Antibody Fv designs against the plasmid stabilization protein from Lactococcus

The most distinctive residue of this site is an arginine on a target helix, its positive charge set beside a greasy patch of isoleucine and phenylalanine. A binder loop that reaches it has to satisfy a charge and cover a hydrophobic surface within a few residues. The target is the plasmid stabilization protein from Lactococcus, and the binder is an antibody Fv made of one heavy-chain and one light-chain variable domain. No laboratory binding data support the comparisons below; structures and outcomes alike are computed.

Target sequence: MRGTDLEYRIEYDPSVLDKISDIRDYISNVLLNPTTADKRVKNIFDDIEKIKYMPEGYPSADEKIGKRLSQKFDTRFTLIVSKKYMVFFFIDNQRIVVSHLLPTSTNYFDLFI

Starting design: VH: QVQLVESGGGLVKPGGSLRLSCAASGFDIDLIDMTWIRQAPGQGLEWVSYISFQTGETYYADSVKGRFTISRDNAKNSLFLQMNSLRVEDTAVYYCARLGRLSSWGVWGQGTTVTVSS VL: DIQMTQSPSSLSASVGDRVTITCRASQSIRNYLNWYQQKPGKAPKLLIYATDDLESGVPSRFSGSGSGTDFTLTISSLQPEDFATYYCQQYVKFPSYTFGQGTRLEIK

Modelled complex:
């Protein structure tokens, strides 16, 4: 099957990396647990990396919500880190672009156009 | 405020060495890919080197491979370019930049000038 | 490496003119093209990413189009502050995201 011949590269929107930094800072500096902070960041990146295996098999966020997140790209989603976070991403050829990372309890409906 | 400030440029003779620094503020350098891009006098932009934040892998243009080394110090929130065996054609303004949306270079420093001359 | 060739190398235009700058890739880059503006003595500034998406704070008189190998940057009504050199950049072939040689825009 040709699916194993595809090489995907994950790219992060800077806002996602800023969010991950905020998560790390909160756990390390407010909750005073730098070891847990480092582990959380690692688990976030490890779970996102799994998207590479079958990125087109993930459900549509646009269909779930009934409206679009991006005018140009079809948005997909997954839950990561024991369902603590919602990740929105889109596929652009061989690129997987992670556009949002949000706590699962977030009211994200208003992000959609 | 997100900002990059380069330093360490100067006048150096061919065969010499320089170490450029790029101090980052307003974001964590350990969570984003970084690059060096240079511009020779009166010329266009040339990519020099790249470092991946996830893997630590480093990449170089053929013109500098084996002579230049990109690195970072996360405790100082800084990127570096060690330049050895310098040549006259390495004369340029050197910019650091961070990765932006869709593999663009969204934030640039103001540059530091390297002059390689006898 | 993918070669990026810009045309023209330089041009002069008047305030209010419509200006078009072109960029050609040596092979298909689909829509993986960015545009930068550089004013004398300053660092480059991102204008457009992904062929036609304007960066935040960029005036709407700037637009991009194209696909494959042929791309354009258009300034619909040239302003005095648009005097600059403009660069295209491909980002298909990691990590050597090569730039065009630049187009110098002079305002009469």
């Amino acid at each position: 099957m040709r699916g194993t011949d595809l090489e995907y590269r994950i790219e992060y929107d800077p806002s996602v990396l800023d969010k991950i930094s905020d998560i790390r800072d909160y756990i390390s500096n407010v909750l005073l647990n730098p070891t847990t902070a480092d582990k959380r960041v690692k688990n976030i990146f490890d779970d996102i990396e799994k998207i590479k295996y079958m990125p087109e098999g993930y459900p549509s966020a646009d269909e779930k919500i009934g409206k679009r997140l991006s005018q140009k790209f079809d948005t997909r989603f997954t839950l990561i880190v024991s369902k603590k976070y919602m990740v929105f991403f889109f596929i652009d050829n061989q690129r997987i672009v992670v556009s949002h990372l949000l706590p699962t309890s977030t009211n994200y409906f208003d992000l959609f156009i | 405020q997100v900002q990059l400030v380069e330093s360490g440029g100067g006048l150096v003779k061919p065969g010499g060495s320089l170490r450029l620094s790029c101090a980052a503020s307003g974001f964590d350098i350990d969570l984003i890919d970084m690059t060096w891009i240079r511009q020779a006098p009166g010329q266009g932009l040339e990519w020099v080197s790249y470092i991946s934040f996830q893997t630590g892998e480093t990449y170089y243009a053929d013109s500098v491979k084996g002579r230049f080394t990109i690195s970072r110090d996360n405790a100082k929130n800084s990127l570096f370019l060690q330049m050895n065996s310098l040549r006259v054609e390495d004369t340029a303004v050197y910019y650091c930049a961070r990765l932006g949306r869709l593999s663009s270079w969204g934030v640039w420093g103001q540059g530091t000038t390297v002059t390689v001359s006898s | 490496d993918i070669q990026m060739t810009q045309s023209p190398s330089s041009l002069s235009a008047s305030v209010g003119d419509r200006v078009t700058i072109t960029c050609r890739a040596s092979q298909s880059i689909r829509n993986y093209l960015n545009w930068y503006q550089q004013k004398p003595g300053k660092a480059p500034k991102l204008l457009i990413y992904a062929t036609d998406d304007l960066e935040s704070g960029v005036p709407s008189r700037f637009s991009g189009s194209g696909s494959g190998t042929d791309f354009t940057l258009t300034i619909s009504s040239l302003q005095p502050e648009d005097f600059a050199t403009y660069y295209c950049q491909q980002y298909v072939k990691f990590p050597s995201y090569t730039f065009g040689q630049g187009t110098r825009l002079e305002i009469k």

Antibody residues are numbered sequentially along each chain. The arginine is target Arg24. In the starting model, heavy-chain Asp28 and Asp30 in CDR-H1 both formed salt bridges with it, while heavy-chain Leu31 packed on it and on target Ile20, Ser21 and Phe45. Heavy-chain Phe53 in CDR-H2 covered target Tyr12, Leu17 and Phe45. CDR-H3 lay along target Asp13, Glu11 and Val97. The light chain held the other edge, with Arg30 and Tyr32 near target Asn93, Asp92 and Arg95, and Asp52 and Asp53 paired with target Lys72. Each design below was compared with the parent, meaning the best design at that point.

1. The first mutation was heavy-chain R101K in CDR-H3. Arg101 formed a salt bridge with target Asp13. Predicted binding was about the same as the parent's, and the parent was kept. Lys101 still paired with Asp13 and also packed against it, probably because either side chain supplies the positive charge this acidic residue calls for.

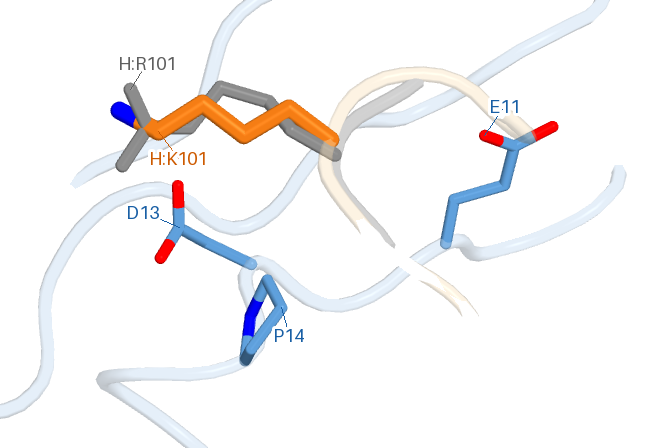
Close-up of heavy-chain R101K near target Glu11, Asp13 and Pro14, with the old side chain in gray, the new one in orange and the target's residues in blue. Throughout, dashed lines are the polar contacts of just the one model drawn; the text goes by what most predictions agree on, which may be fewer bonds.

2. Heavy-chain L31E changed the center of CDR-H1, where Leu31 packed on target Ile20, Ser21, Arg24 and Phe45. The design was far weaker in silico and was set aside. Glu31 could not be placed with confidence, so its contacts are unknown. Although Arg24 is nearby, a charged side chain is probably a poor replacement for leucine against Ile20 and Phe45.

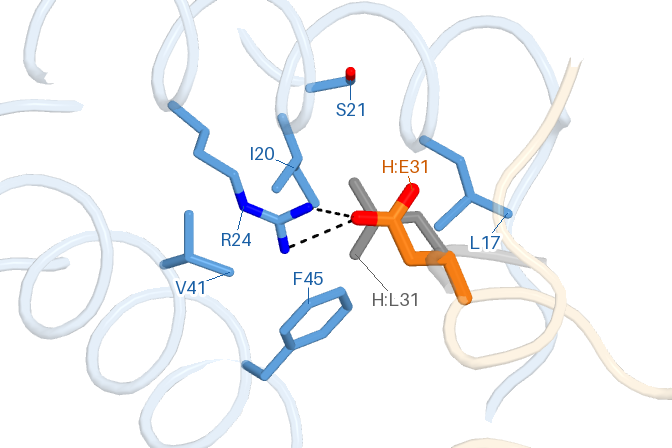
Close-up of heavy-chain L31E near target Leu17, Ile20, Ser21, Arg24, Val41 and Phe45.

3. Heavy-chain S103F placed a large aromatic ring in CDR-H3. Ser103 had hydrogen-bonded through its backbone to target Glu11, and through its side chain to Glu11 and target Arg95. The mutation underperformed the parent by a wide margin in silico, and the parent stood. The model gave no reliable position for Phe103. A likely reason is that phenylalanine is bulky and cannot hydrogen-bond through its side chain to these two charged residues.

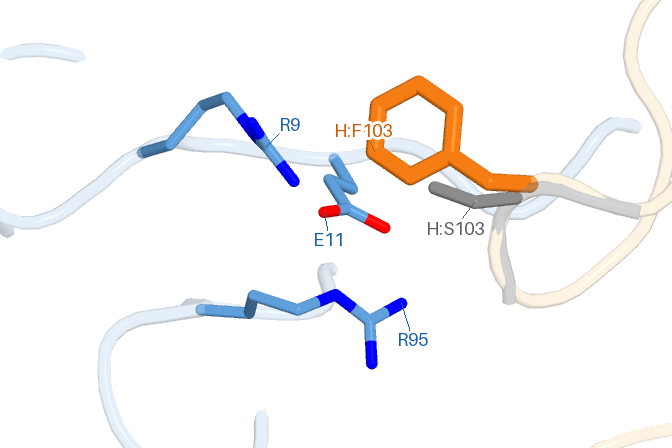
Close-up of heavy-chain S103F near target Arg9, Glu11 and Arg95.

4. Two mutations were made together: heavy-chain F27W in CDR-H1 and light-chain R30V in CDR-L1. Phe27 only grazed target Asp18, while Arg30 packed on target Asn93. Predicted binding was weaker, and the pair was not carried forward. Trp27 touched Asp18 as lightly as before, and Val30 kept only a slight contact with Asn93, although light-chain Tyr32 now packed there. Elsewhere, heavy-chain Phe53 lost its packing on target Leu17, and heavy-chain Ser103 its hydrogen bond to target Arg95. The short, nonpolar valine may suit polar Asn93 less well, but this design cannot separate the two mutations.

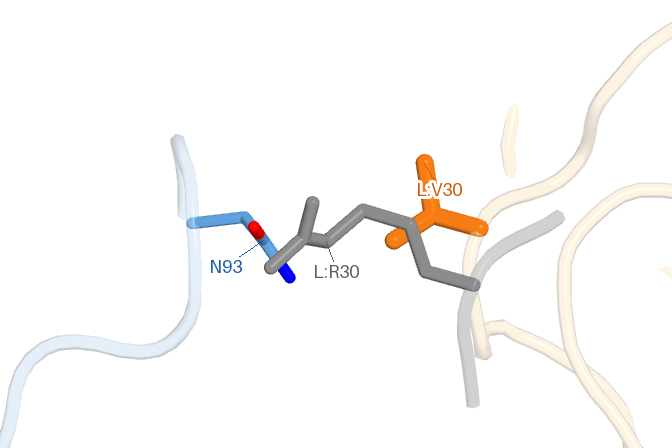
Close-up of light-chain R30V near target Asn93.

5. Heavy-chain S103R returned to the CDR-H3 serine that hydrogen-bonded to target Glu11 and Arg95. The design was predicted to bind more weakly than the parent, which was retained. Arg103 packed on Glu11 and formed a salt bridge with it, but the hydrogen bonds to Glu11 and Arg95 were gone, as was the packing of light-chain Tyr91 on Arg95. The gain at Glu11 may have been offset by setting a second positive charge near Arg95.

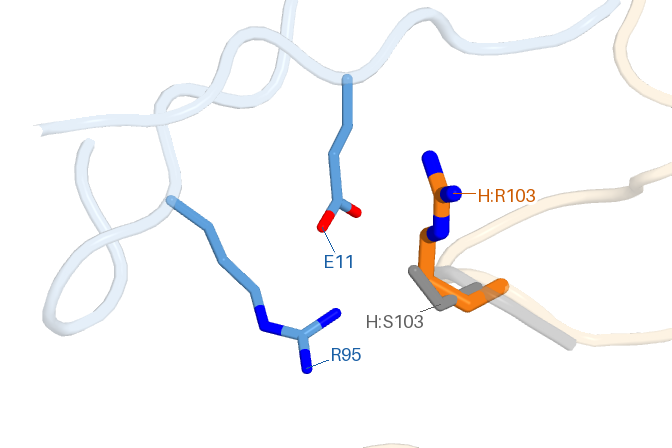
Close-up of heavy-chain S103R near target Glu11 and Arg95.

6. Heavy-chain F53Y added a single hydroxyl group in CDR-H2, where Phe53 packed on target Tyr12, Leu17 and Phe45. The effect was large: predicted binding was far weaker, and the parent was unchanged. No trustworthy placement of Tyr53 emerged. The added polarity probably fits poorly against Leu17 and Phe45, though without a dependable pose this remains tentative.

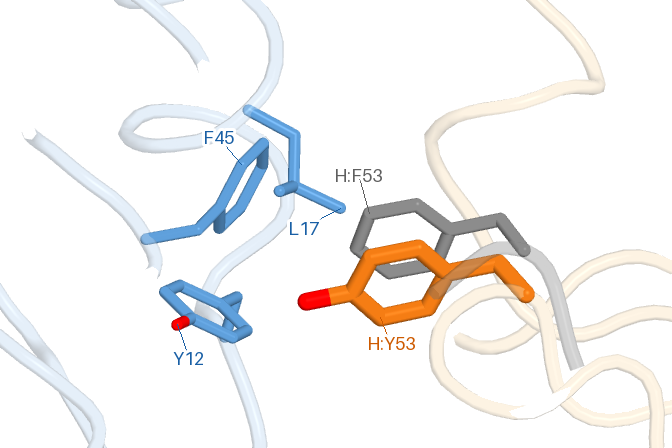
Close-up of heavy-chain F53Y near target Tyr12, Leu17 and Phe45.

7. Light-chain F94Y made the same kind of exchange in CDR-L3, where Phe94 packed on target Arg9. This design outperformed the parent in silico and became the new parent. Tyr94 packed on Arg9 just as phenylalanine had, so the listed contacts do not explain the gain. The more polar ring may simply be better suited to a charged neighbor.

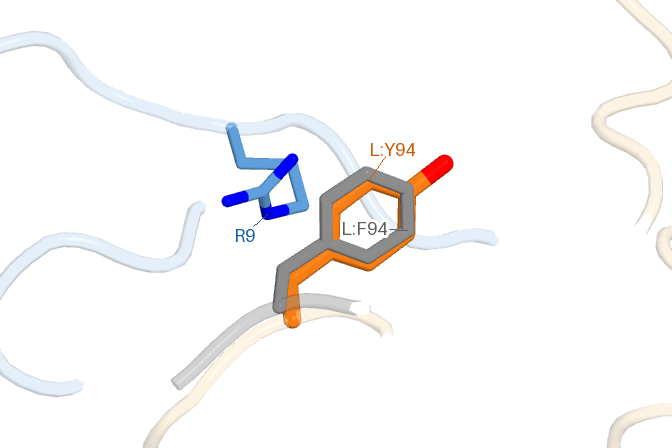
Close-up of light-chain F94Y near target Arg9.

8. Heavy-chain D28P removed a charge from CDR-H1. Asp28 hydrogen-bonded to target Ser21 and formed a salt bridge with target Arg24, but it also sat close to target Asp25, which carries the same negative charge. Predicted binding was essentially level with the parent's, and the mutation was not adopted. Pro28 packed on Ser21, while a backbone hydrogen bond from light-chain Tyr91 to target Arg95 disappeared. Losing the attraction to Arg24 may have been balanced by losing the repulsion from Asp25.

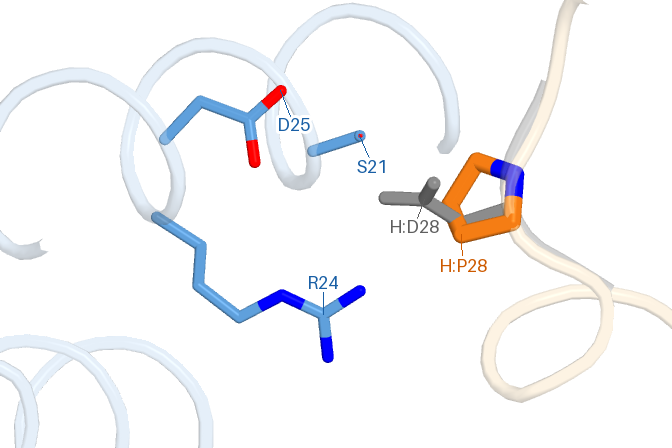
Close-up of heavy-chain D28P near target Ser21, Arg24 and Asp25.

9. Heavy-chain I32W enlarged a CDR-H1 side chain that packed on target Leu17. Predicted binding was stronger, and this design replaced the parent. Trp32 packed on target Pro14 as well as Leu17. The likely reason is size: the broad aromatic side chain covers more of this nonpolar surface than isoleucine could.

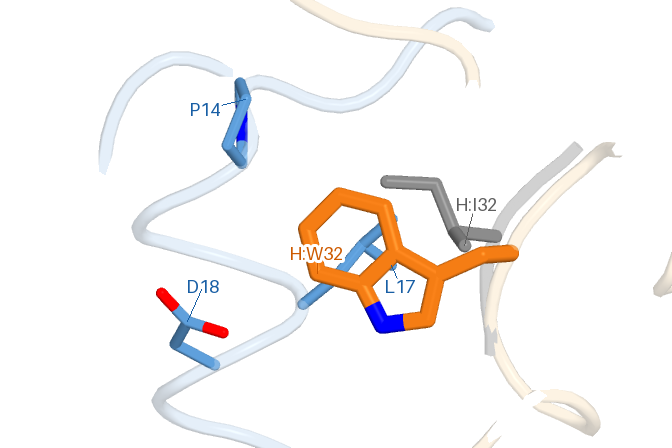
Close-up of heavy-chain I32W near target Pro14, Leu17 and Asp18.

10. Heavy-chain R101N in CDR-H3 was combined with light-chain A50S in CDR-L2. Arg101 formed a salt bridge with target Asp13, and Ala50 lightly touched target Lys72. The design fell far below the parent in silico and was dropped. Neither new side chain had a dependable position. Asparagine has no charge to offer Asp13, which may have contributed, but the double mutation leaves the share of each change unresolved.

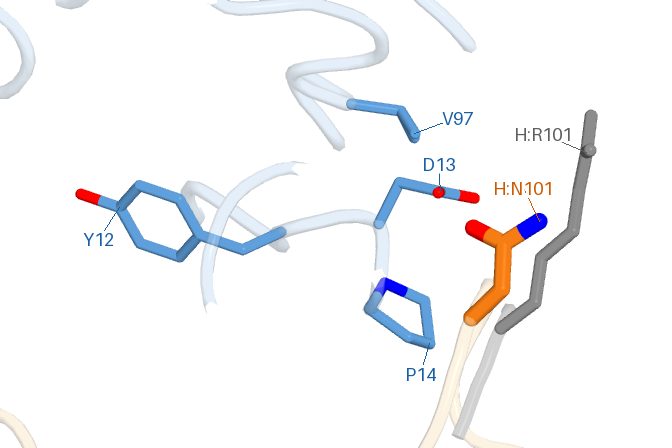
Close-up of heavy-chain R101N, laid onto the earlier design's pose, near target Tyr12, Asp13, Pro14 and Val97.

11. Light-chain R30G removed the whole side chain of a CDR-L1 residue that packed on and hydrogen-bonded to target Asn93. Predicted binding was far weaker, and the parent was kept. Gly30 made no lasting contact with the target, and the modelled pose shifted. Glycine has no side chain with which to replace either interaction, which probably accounts for at least part of the loss.

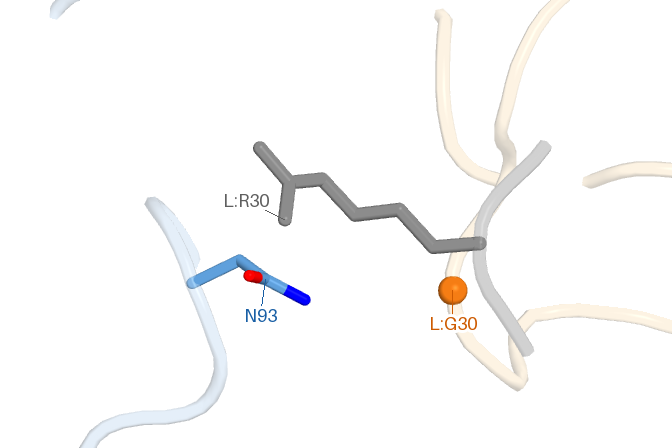
Close-up of light-chain R30G near target Asn93.

12. Heavy-chain D28P was tried again, now with heavy-chain L102M in CDR-H3. Asp28 bonded to target Ser21 and Arg24 while lying near like-charged Asp25, and Leu102 packed on target Val97. Together the mutations outperformed the parent in silico, and both were carried forward. Pro28 packed on Ser21, Met102 only brushed target Glu11, Asp92 and Val97, and light-chain Arg30 lost its hydrogen bond to target Asn93. These contacts do not account for the gain. D28P alone had been neutral in an earlier parent, and L102M was not tested alone, so the credit cannot be assigned.

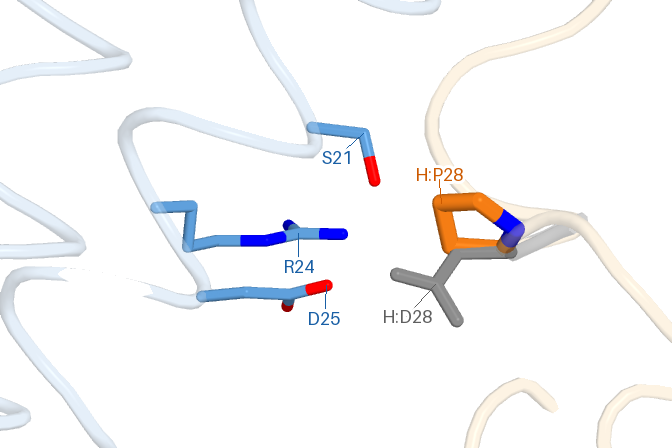
Close-up of heavy-chain D28P near target Ser21, Arg24 and Asp25.

13. Heavy-chain R101K was repeated in the new parent, where Arg101 again formed a salt bridge with target Asp13. The result was another near tie, and the parent was left as it was. Lys101 now packed on target Pro14 in place of the salt bridge. Heavy-chain Phe53 gained packing on target Tyr12, and light-chain Arg30 regained a hydrogen bond to target Asn93. Those gains may have made up for the lost pairing.

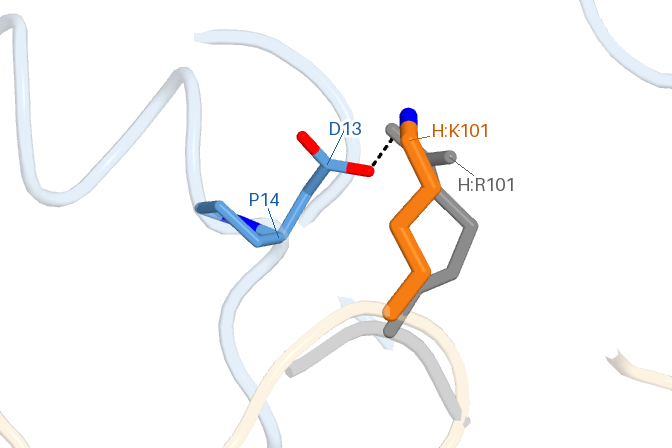
Close-up of heavy-chain R101K near target Asp13 and Pro14.

14. Heavy-chain Q54L changed a CDR-H2 residue that lightly touched target Tyr12, Phe45 and Glu49. The design was predicted to be far weaker and was rejected. This happened even though Leu54 packed on Phe45 and Glu49 and heavy-chain Met102 gained packing on target Phe73 and Phe90. Light-chain Tyr32 lost a hydrogen bond to target Asn93. The added contacts do not explain so large a drop; one possibility is that a greasy side chain is unfavorable beside charged Glu49.

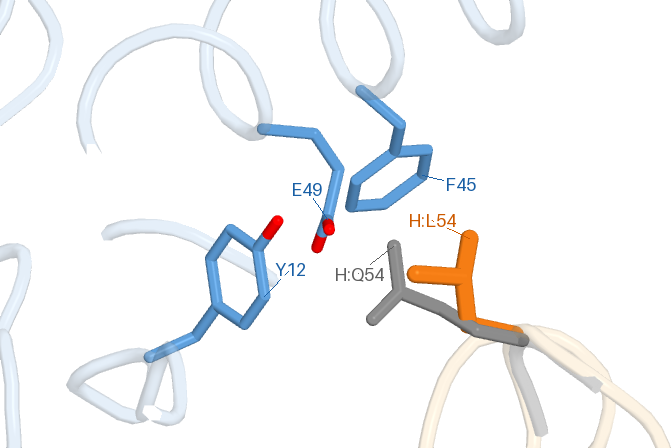
Close-up of heavy-chain Q54L near target Tyr12, Phe45 and Glu49.

15. Heavy-chain S52Y put a large side chain in CDR-H2 where Ser52 had no steady contact with the target. Predicted binding was weaker, and the parent remained in place. Tyr52 made only a faint contact with target Glu49. The extra bulk therefore brought little visible return, and it may have been hard to accommodate.

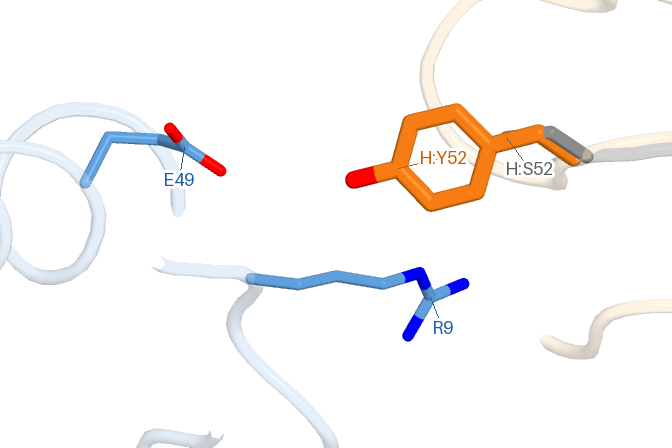
Close-up of heavy-chain S52Y near target Arg9 and Glu49.

16. Heavy-chain R101K was next paired with light-chain V92D in CDR-L3. Arg101 formed its salt bridge with target Asp13, and Val92 lightly touched target Arg95. In silico the design matched the parent without improving on it, so neither mutation was adopted. Lys101 grazed Asp13 and target Pro14, and Asp92 touched Arg95 no more firmly than valine had. Heavy-chain Phe53 packed on target Tyr12, and light-chain Arg30 hydrogen-bonded to target Gln94. An acid near Arg95 could in principle help, but no salt bridge appeared.

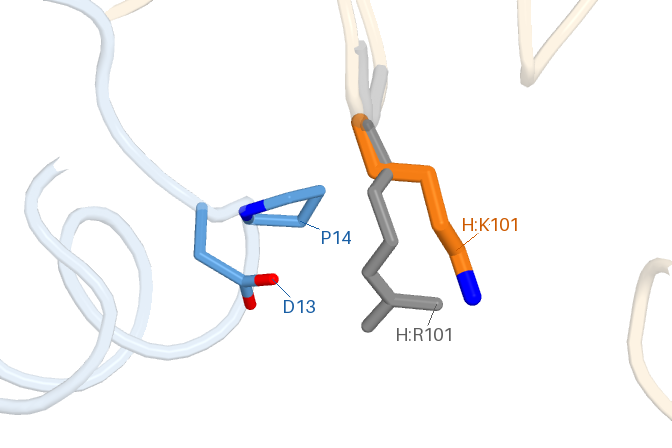
Close-up of heavy-chain R101K near target Asp13 and Pro14.

17. Light-chain V92D was then combined with heavy-chain L99Q in CDR-H3. Leu99 had no steady target contact, and Val92 only brushed target Arg95. Predicted binding was again about equal to the parent's, which was retained. Gln99 lightly touched target Tyr12 and Leu17, Asp92 had no lasting contact, and heavy-chain Phe53 gained packing on Tyr12. Small changes at the edge of the contact surface probably had little to act on.

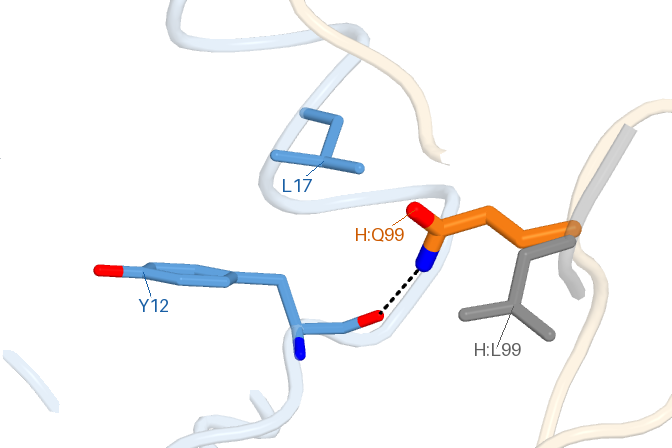
Close-up of heavy-chain L99Q near target Tyr12 and Leu17.

18. Heavy-chain L99Q was also made alone, again replacing a leucine without steady target contact. No clear difference in predicted binding resulted, and the parent was not replaced. Gln99 made no steady contact either, although heavy-chain Phe53 packed on target Tyr12 and Leu17. A position that hardly meets the target probably tolerates this change in polarity.

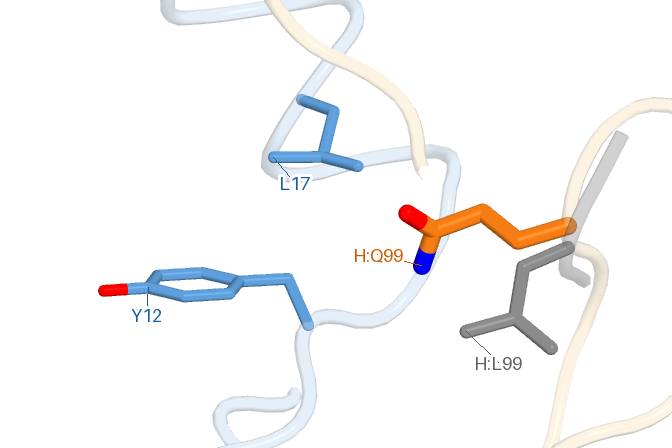
Close-up of heavy-chain L99Q near target Tyr12 and Leu17.

The best design overall was the one from the twelfth comparison, carrying light-chain F94Y and heavy-chain I32W, D28P and L102M. Its predicted binding was far stronger than that of the starting design, and its modelled interface was confident.

Final design: VH: QVQLVESGGGLVKPGGSLRLSCAASGFPIDLWDMTWIRQAPGQGLEWVSYISFQTGETYYADSVKGRFTISRDNAKNSLFLQMNSLRVEDTAVYYCARLGRMSSWGVWGQGTTVTVSS VL: DIQMTQSPSSLSASVGDRVTITCRASQSIRNYLNWYQQKPGKAPKLLIYATDDLESGVPSRFSGSGSGTDFTLTISSLQPEDFATYYCQQYVKYPSYTFGQGTRLEIK

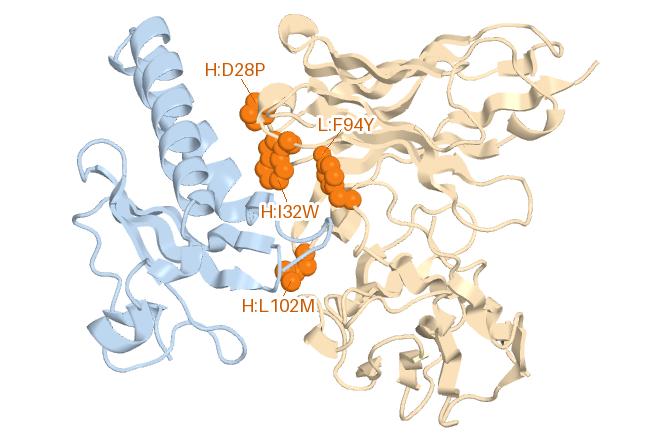
The whole final complex, with the target in pale blue, the binder in pale orange and the side chains that differ from the start shown as orange spheres.

What this target wants from a binder, as far as the predictions show, is a greasy center with well-matched polar and charged contacts around it. In CDR-H1, they favor leucine over glutamate at heavy-chain position 31, against target Ile20 and Phe45, and tryptophan over isoleucine at position 32, against target Pro14 and Leu17. In CDR-H2, they favor phenylalanine over tyrosine at position 53. Beside it, serine at 52 and glutamine at 54 did better than tyrosine and leucine, so extra bulk or grease near target Glu49 is best avoided.

In CDR-H3, small, polar serine at position 103 suits target Glu11 and Arg95 better than phenylalanine or arginine. Position 101 accepts arginine or lysine near target Asp13; asparagine is doubtful, having been tested only alongside another mutation. Position 99 tolerates leucine or glutamine.

On the light chain, arginine at position 30 is favored near target Asn93: glycine was far worse alone, and valine was worse in a pair. Tyrosine is preferred to phenylalanine at position 94, against target Arg9. Aspartate at position 92 brought no gain in either pairing.

Some points stay open. Proline at heavy-chain position 28 was neutral alone and favorable only together with methionine at 102. The acids facing target Arg24 and Lys72, heavy-chain Asp30 and light-chain Asp52 and Asp53, were never varied. Keeping them is sensible on charge grounds, but these comparisons did not test it.